User: Which surface of this target, an EthD family reductase from Actinomycetota, does the nanobody cover?

Target: MFKAMIMLTRRDDLTHEQFAHWWLQEHAPMARELPDVRRIVFNLVEQTPDAPCDGITELWFDSREEFDAAYATEIGKNVAADSLAHLTSRLRLFVDEQSVA

Starting nanobody: QVQLQESGGGLVQAGGSLRLSCAASGRTFSILRMGWYRQAPGKEREFVATIDWGGSTSYADSVKGRFTISRDNAKNTVYLQMNSLKPEDTAVYYCAAQEETTSPGGGYYRVLYIYWGQGTQVTVSS

Predicted structure:
């Protein structure tokens, strides 16, 4: 199982509420269509003055190769393009998930 | 740090043409891709066109065949030639630049920064 975590920082002209509305109501339906994705979780980050980002996406795939292939499809390119239109930065972390409890 | 300045917007009749310019300044040598987005009142910002460093282009379906993106690397400037304009092309057009950084070896993280211009108004009258 392959896991990516994606930290999203909204465009400067967007409020946190505008970001949340787009992300959860408009973007999430698109992201759900990513080919071969096993699970998606959206984590809306609590709004504080120094919050490091606005949202954290968790994505599970069977492999890194399937993650890369999903984003190379037309669906994946559209998902990425929609995301970029609302952001000033996107950090992708590739992690080794360890269950502790 | 990258700064972007758009120019060339204005009022044009349907069927007309405009050429937008976006000049990049600052530390521009890490820029992977530049492009154009647009935003009509009350709508989300949407993709229009991109061009990467190697000259490869991509377009939104709604503008294919009418709009052409090009780049002058010596001037750090991208252009959007907009032909056969329609009232539905009316929007603020934003230049965007993408800078990508990856971990050594490429395996741990990828960071994408998006720099946005201030926008230039395009109005297409019927």
């Amino acid at each position: 199982m392959f896991k990516a975590m994606i930290m999203l920082t909204r465009r400067d002209d967007l409020t946190h509420e505008q970001f949340a509305h787009w992300w959860l109501q408009e973007h999430a339906p698109m992201a759900r269509e990513l080919p071969d994705v096993r699970r998606i979780v959206f984590n809306l980050v609590e709004q504080t003055p120094d919050a490091p980002c606005d949202g954290i996406t968790e994505l599970w795939f069977d492999s890194r190769e399937e993650f890369d292939a999903a984003y190379a499809t037309e669906i994946g390119k559209n998902v990425a393009a929609d995301s970029l239109a609302h952001l000033t930065s996107r950090l992708r972390l590739f992690v080794d998930e360890q269950s502790v409890a | 740090q990258v700064q972007l300045q758009e120019s060339g917007g204005g009022l044009v009749q349907a069927g007309g043409s405009l050429r937008l310019s976006c000049a990049a300044s600052g530390r521009t040598f890490s820029i992977l891709r530049m492009g154009w987005y647009r935003q009509a009142p009350g709508k989300e910002r949407e993709f229009v066109a991109t061009i990467d460093w190697g000259g490869s282009t991509s377009y939104a379906d709604s503008v294919k065949g009418r709009f052409t993106i090009s780049r002058d690397n010596a001037k750090n400037t991208v252009y959007l030639q907009m032909n056969s304009l329609k009232p539905e092309d009316t929007a603020v057009y934003y230049c965007a630049a993408q800078e990508e950084t990856t971990s050594p070896g490429g395996g741990y993280y990828r960071v994408l920064y998006i720099y946005w211009g201030q926008g230039t108004q395009v109005t297409v009258s019927s």

Model: It covers the target strand from T88 to F94 and the neighbouring helix around L84. The binder's CDR3 loop pairs with that strand through backbone hydrogen bonds, while its framework meets the helix and target R11 and D13. Numbering is sequential along each chain and follows no antibody scheme. All structures and outcomes here are computed, with no experimental confirmation.

User: Is the G107E, I114H mutant a stronger binder?

Model: No, it is predicted to be far weaker. Originally, the binder's G107 backbone hydrogen-bonds to target R64, and binder I114 nestles against target L84, L87, T88 and S89. Polar histidine may suit those leucines poorly, but the mutant cannot be placed reliably, and either substitution could be responsible. The starting design remains the current lead.

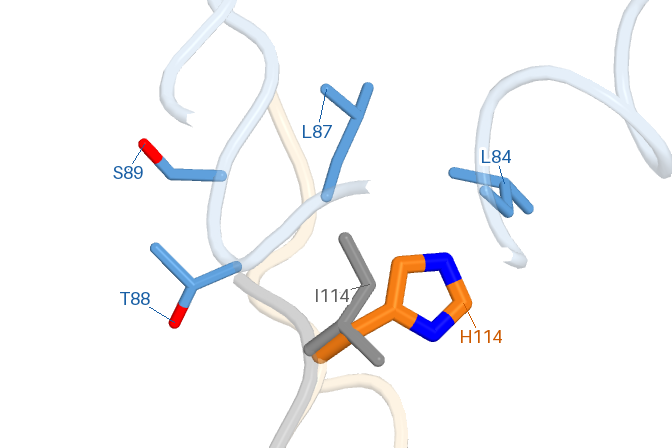
I114H is overlaid on the starting pose, with the old side chain gray, the new one orange, and target L84, L87, T88 and S89 blue. Only one of the repeated predictions is pictured each time, with dashes for its possible hydrogen bonds; a bond that most other predictions lack is treated as absent in the text.

User: Would Y108M with I114T tighten or loosen the grip?

Model: Loosen it greatly, the prediction says. Binder Y108 pairs with target F94 through its backbone, which methionine could also do, whereas threonine shrinks the hydrophobic side chain facing target L84 and L87. That makes I114T the likelier cause, though there is no dependable bound structure to check.

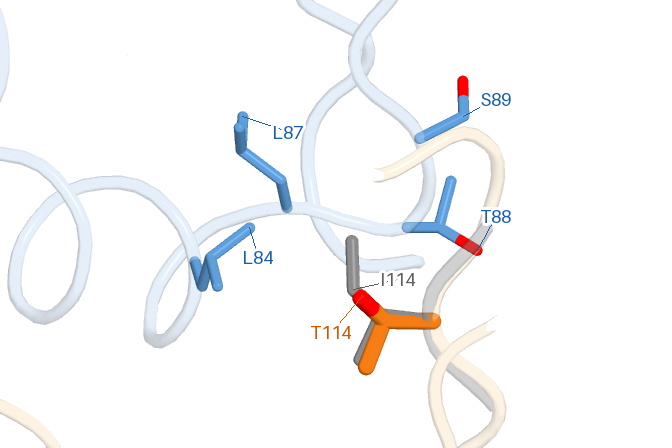
I114T is overlaid on the starting pose beside target L84, L87, T88 and S89.

User: Does R33A with R110N impair binding?

Model: No, predicted binding improves, and this becomes the current lead. Binder R110 sits near target R64 and R92, all positively charged. Neutral asparagine keeps the backbone bond to R92 and plausibly relieves repulsion. Binder position 33, in CDR1, makes no lasting contact either way, but its contribution cannot be separated out.

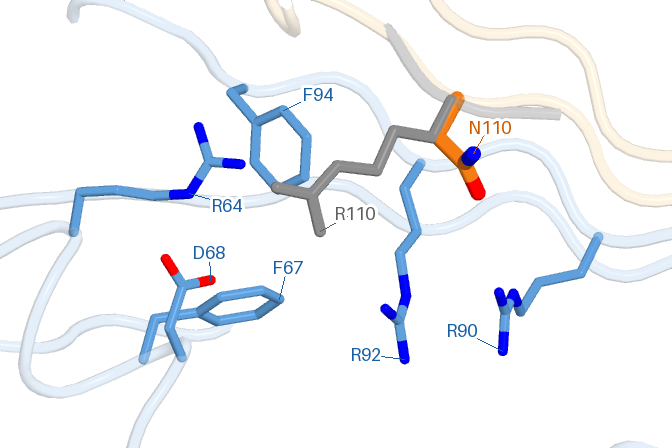
R110N is shown with target R64, R90, R92 and F94.

User: To decide what to keep, should Y109M with I114H bind worse than the current lead?

Model: Yes, it is expected to bind far worse. Binder Y109 only grazes target L91 through F94, while I114 lies snugly against target L84 and L87. The new contacts are uncertain, but this second large loss involving I114H casts suspicion on the histidine.

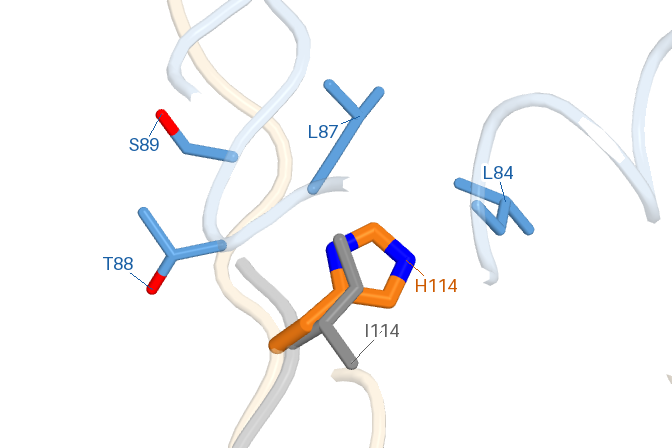
I114H is overlaid on the lead's pose beside target L84, L87, T88 and S89.

User: Frankly, is L112I bad news for binding?

Model: No, good news: predicted binding rises, and I112 is carried forward. Both residues make a backbone bond to target R90, and isoleucine actually gives up leucine's packing against target L84 and R90, so contacts do not explain the gain. Isoleucine branches at its beta carbon, which favors an extended backbone and may steady the strand pairing.

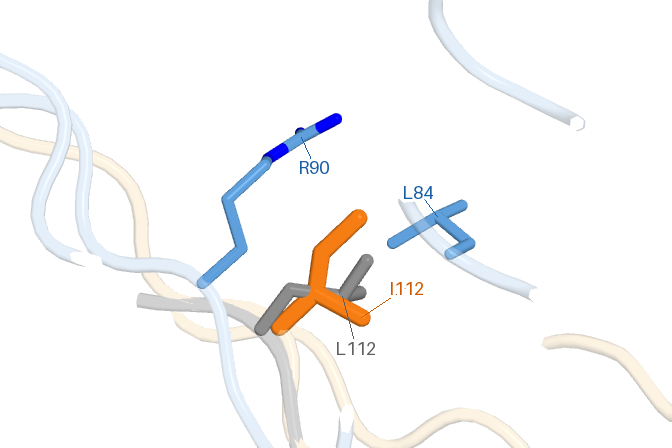
L112I is shown with target L84 and R90.

User: Does Y113K improve complementarity at the interface?

Model: No, modelled binding is essentially unchanged, so the lead stands. The binder's tyrosine rests on target S89, while lysine merely brushes T88 and S89. The ring's contact with that small polar residue seems to add little.

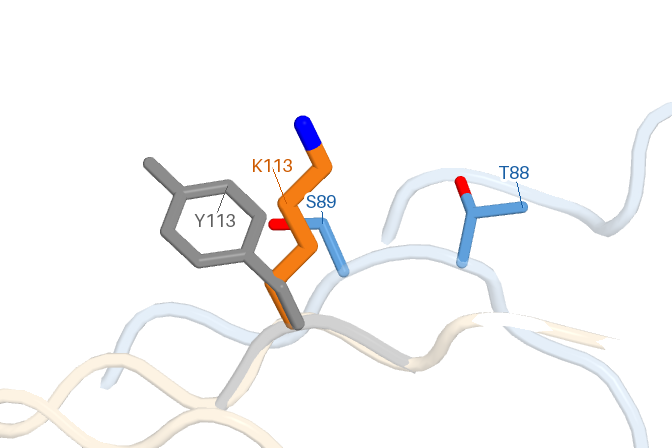
Y113K is shown with target T88 and S89.

User: Is the G107E mutant a stronger binder?

Model: No, it is predicted to bind about as well. Glycine and glutamate both just skim target R64 and F94, and no salt bridge forms. This tolerance further implicates I114H in the first mutant.

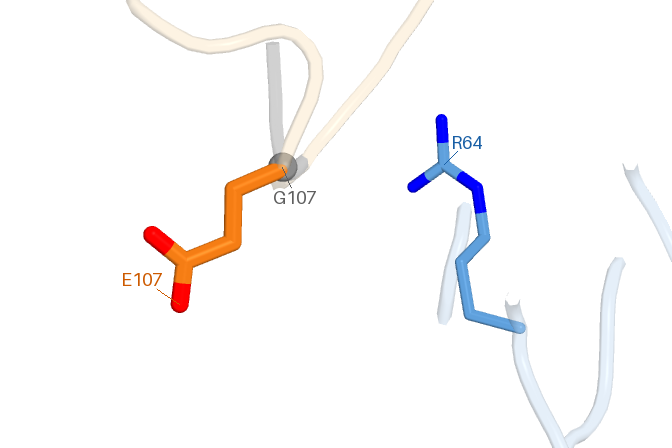
G107E is shown with target R64.

User: Would E100Q with I112L tighten or loosen the grip?

Model: Loosen it, by prediction. Binder position 100, in CDR3, goes from no persistent contact to grazing target R90. Leucine again packs against target L84 and R90, and binder Y109 meets target L93. Despite the added contacts, the loss fits the earlier preference for isoleucine, although E100Q may contribute.

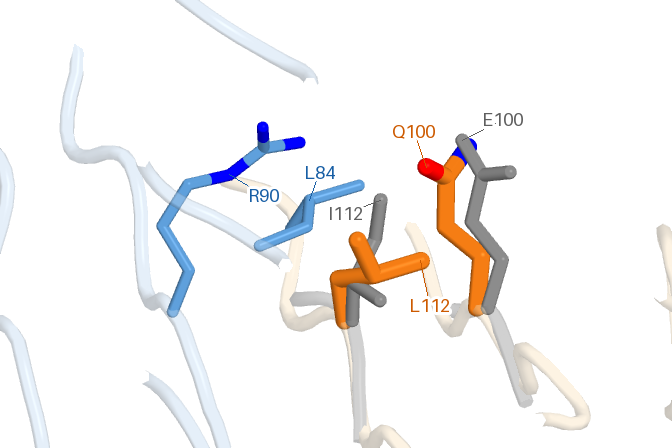
I112L and E100Q are shown with target L84 and R90.

User: Does V111I with I112A impair binding?

Model: Yes, computed binding is severely impaired. Binder I111 presses on target L91, which valine only brushes, and binder E100 gains a salt bridge to target R90. A112 keeps the backbone bond to R90, so the contacts offer no clear cause. Small, unbranched alanine may support the strand poorly, but V111I is not ruled out.

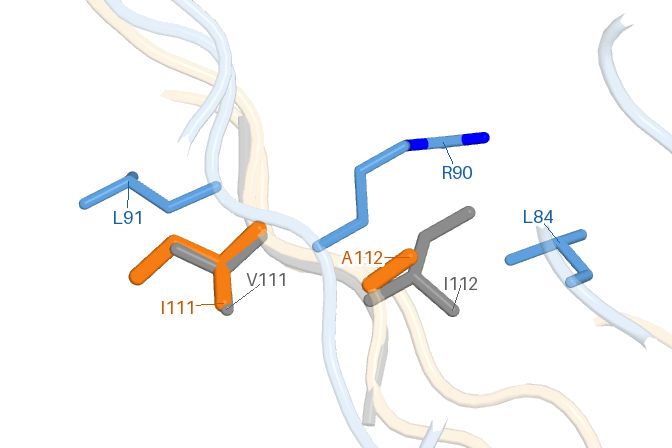
I112A and V111I are shown with target L84, R90 and L91.

User: Should G107A with Y109F bind worse than the current lead?

Model: No, it is expected to bind about the same, and the lead is retained. Before and after, binder position 107 skims target R64 and F94, and position 109 skims target L91 through F94. Adding a methyl and removing a hydroxyl apparently matter little at such light contacts.

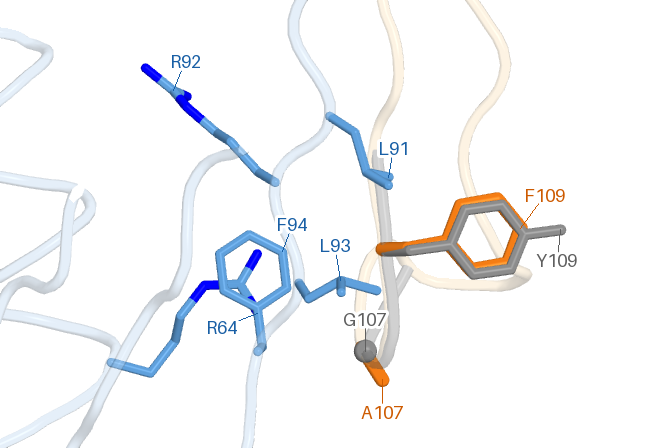
Y109F and G107A are shown with target R64 and L91 through F94.

User: Is Y109F with N110V bad news for binding?

Model: Yes, predicted binding suffers. Binder F109 settles more closely against target L91 and L93, and V110 keeps the backbone bond to target R92, but asparagine's hydrogen bond to target R90 disappears. Since the previous mutant tolerates Y109F, losing that polar partner for the arginine is the likelier cause.

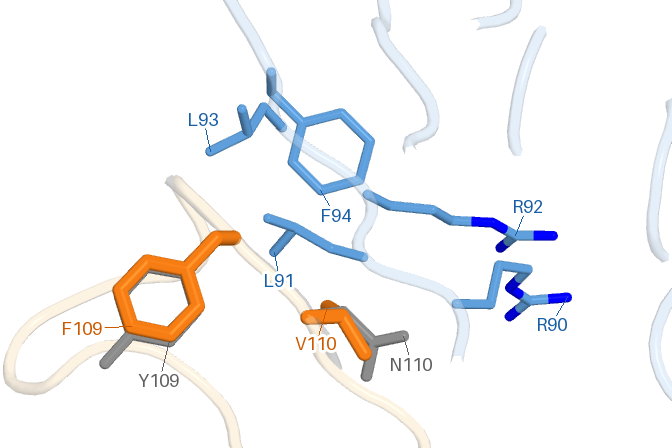
N110V and Y109F are shown with target R90 through F94.

User: Does L32F with Y113K improve complementarity?

Model: Yes, modelled binding improves, and both substitutions join the current lead. Binder K113 trades tyrosine's packing on target S89 for a glancing contact, while binder I112 now reaches target L84. Y113K alone is neutral, which points to L32F or the combination. Neither residue at position 32, in CDR1, holds a contact with the target, so any effect is presumably indirect.

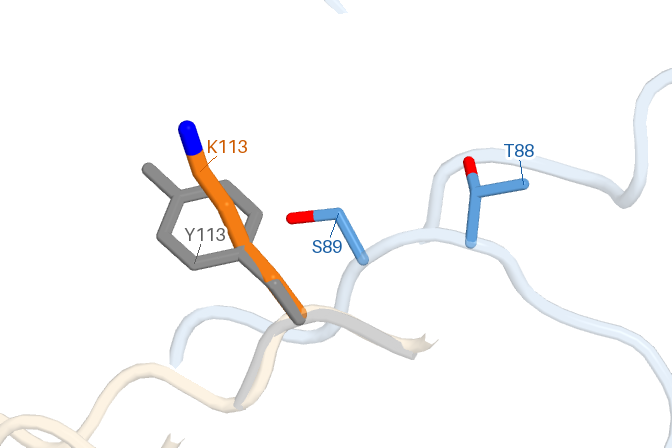
Y113K is shown beside target T88 and S89.

User: Is the Y108R, I114T mutant a stronger binder?

Model: No, it is predicted to be much weaker. The backbone bonds to target F94 and T88 survive, and binder G107 gains one to target R64, but T114 loses isoleucine's packing against target L84, L87 and T88. Backbone pairing seems insufficient without that hydrophobic cover, though Y108R may share the blame.

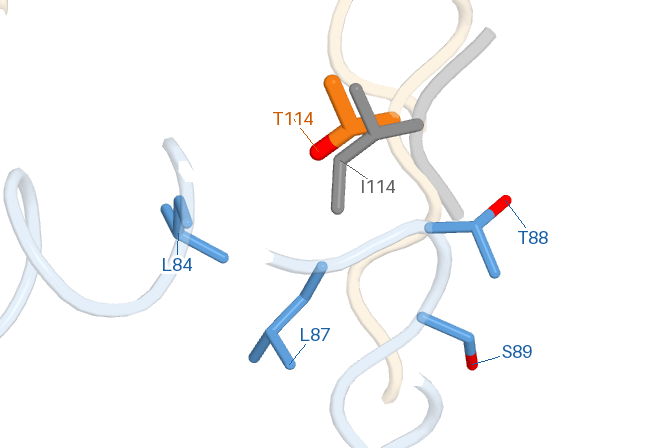
I114T is shown with target L84, L87, T88 and S89.

User: Would G107E with Y109F tighten or loosen the grip?

Model: Likely neither, according to the prediction, so the lead stays. Binder position 107 still only grazes target R64 and F94, as position 109 does target L91 through F94. Neither new side chain finds a firm partner.

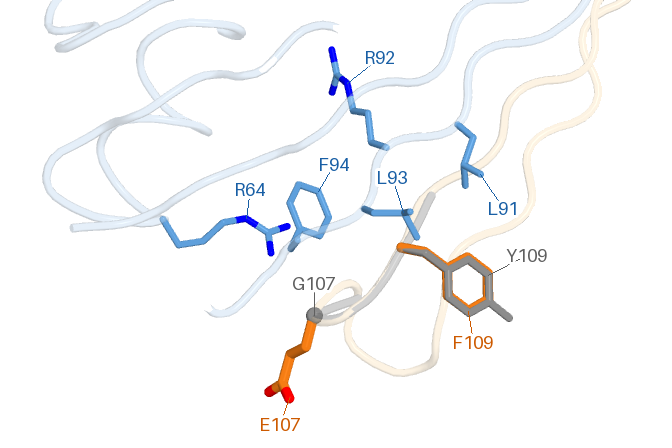
Y109F and G107E are shown with target R64 and L91 through F94.

User: Does V111T with I112H impair binding?

Model: Yes, predicted binding falls sharply. Binder T111, like valine, hardly meets target R90 and L91, while binder Y109 gains packing on target L91 and L93. H112 keeps isoleucine's contacts and adds packing and a hydrogen bond to target R90, but binder N110 loses its own bond to that arginine. Histidine may compete for it or disturb the strand, though V111T is not tested separately.

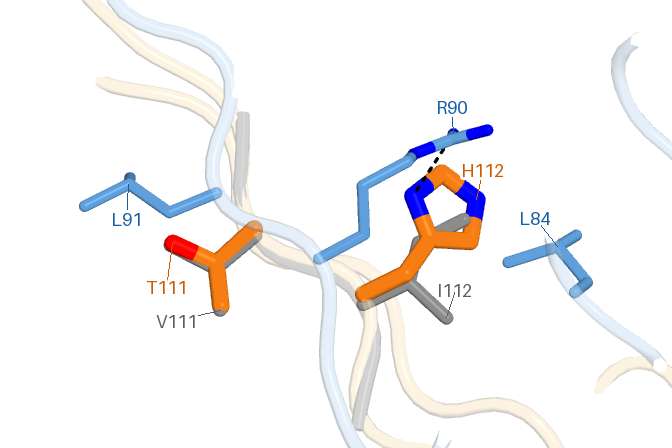
I112H and V111T are shown with target L84, R90 and L91.

User: Should Y109L bind worse than the current lead?

Model: No, it is expected to bind about equally, and Y109 stays. Leucine packs against target L91 and L93, which tyrosine only brushes, and binder V111 also settles onto L91. Closer contact with these two leucines appears to bring little benefit.

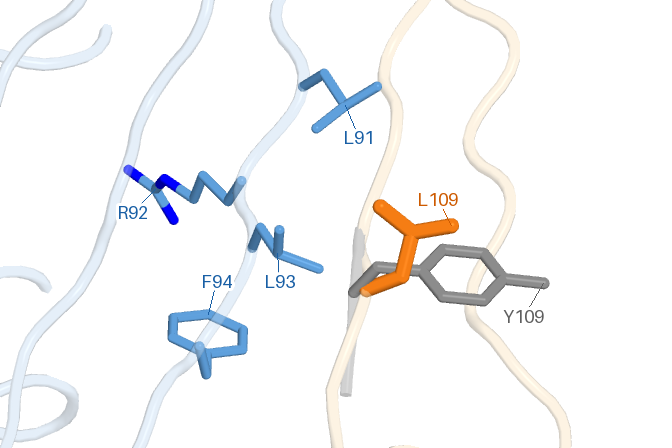
Y109L is shown with target L91 through F94.

User: Plainly, is N110R with I112K bad news?

Model: Yes, computed binding suffers badly. Both backbone bonds persist, but binder R110, while gaining packing on target F94, loses the hydrogen bond to target R90 and sits near R64 and R92. Binder K112 still touches target L84 but brings positive charge beside R90. Repulsion from these arginines is a plausible cause at both positions.

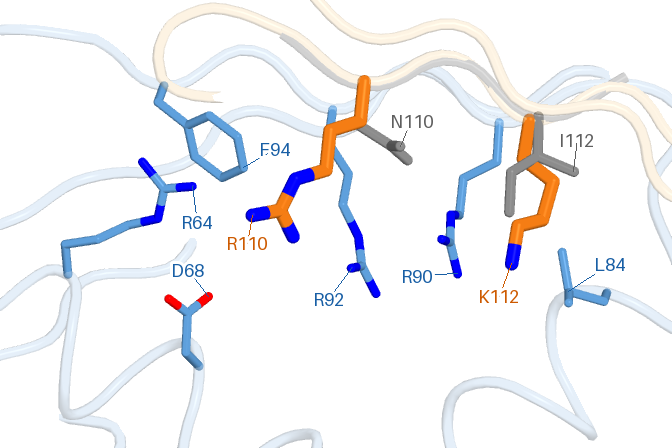
N110R and I112K are shown with target R64, L84, R90, R92 and F94.

User: Which design ranks best overall?

Model: The one carrying L32F, R33A, R110N, L112I and Y113K. It is predicted to bind far better than the start, with a confidently modelled interface.

Final nanobody: QVQLQESGGGLVQAGGSLRLSCAASGRTFSIFAMGWYRQAPGKEREFVATIDWGGSTSYADSVKGRFTISRDNAKNTVYLQMNSLKPEDTAVYYCAAQEETTSPGGGYYNVIKIYWGQGTQVTVSS

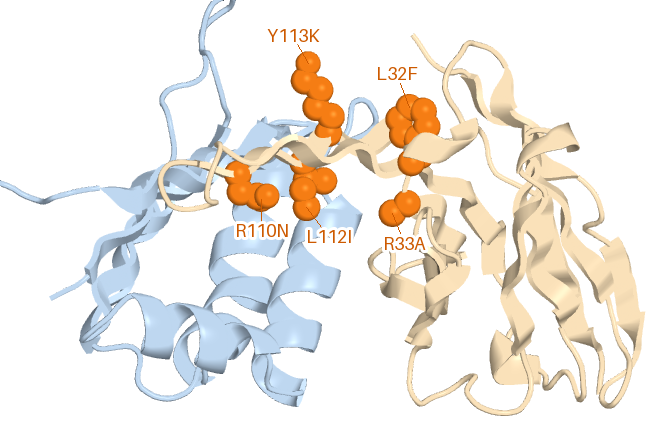
The whole final complex is shown with the target pale blue, the binder pale orange, and side chains that differ from the start as orange spheres.

User: What does this target want from a binder?

Model: The predictions favor a CDR3 strand whose positions 108, 110, 112 and 114 pair with the backbone of target F94, R92, R90 and T88, respectively. They point to hydrophobic isoleucine at 114 against target L84 and L87, isoleucine over leucine at 112, and neutral, polar asparagine at 110 to hydrogen-bond with target R90.

The framework, unvaried here, supplies further contacts: binder Y37 and W116 rest on target A85, binder E44 bonds to target H86, and binder R45 forms a salt bridge with target D13. Binder positions 107, 109 and 113 tolerate change, while F32 and A33 accompany predicted gains without steady target contact.

Although the evidence comes from paired substitutions, the predictions argue against histidine or threonine at 114, alanine or histidine at 112, valine at 110, and positive charge at 110 or 112, where the binder faces the target's arginines.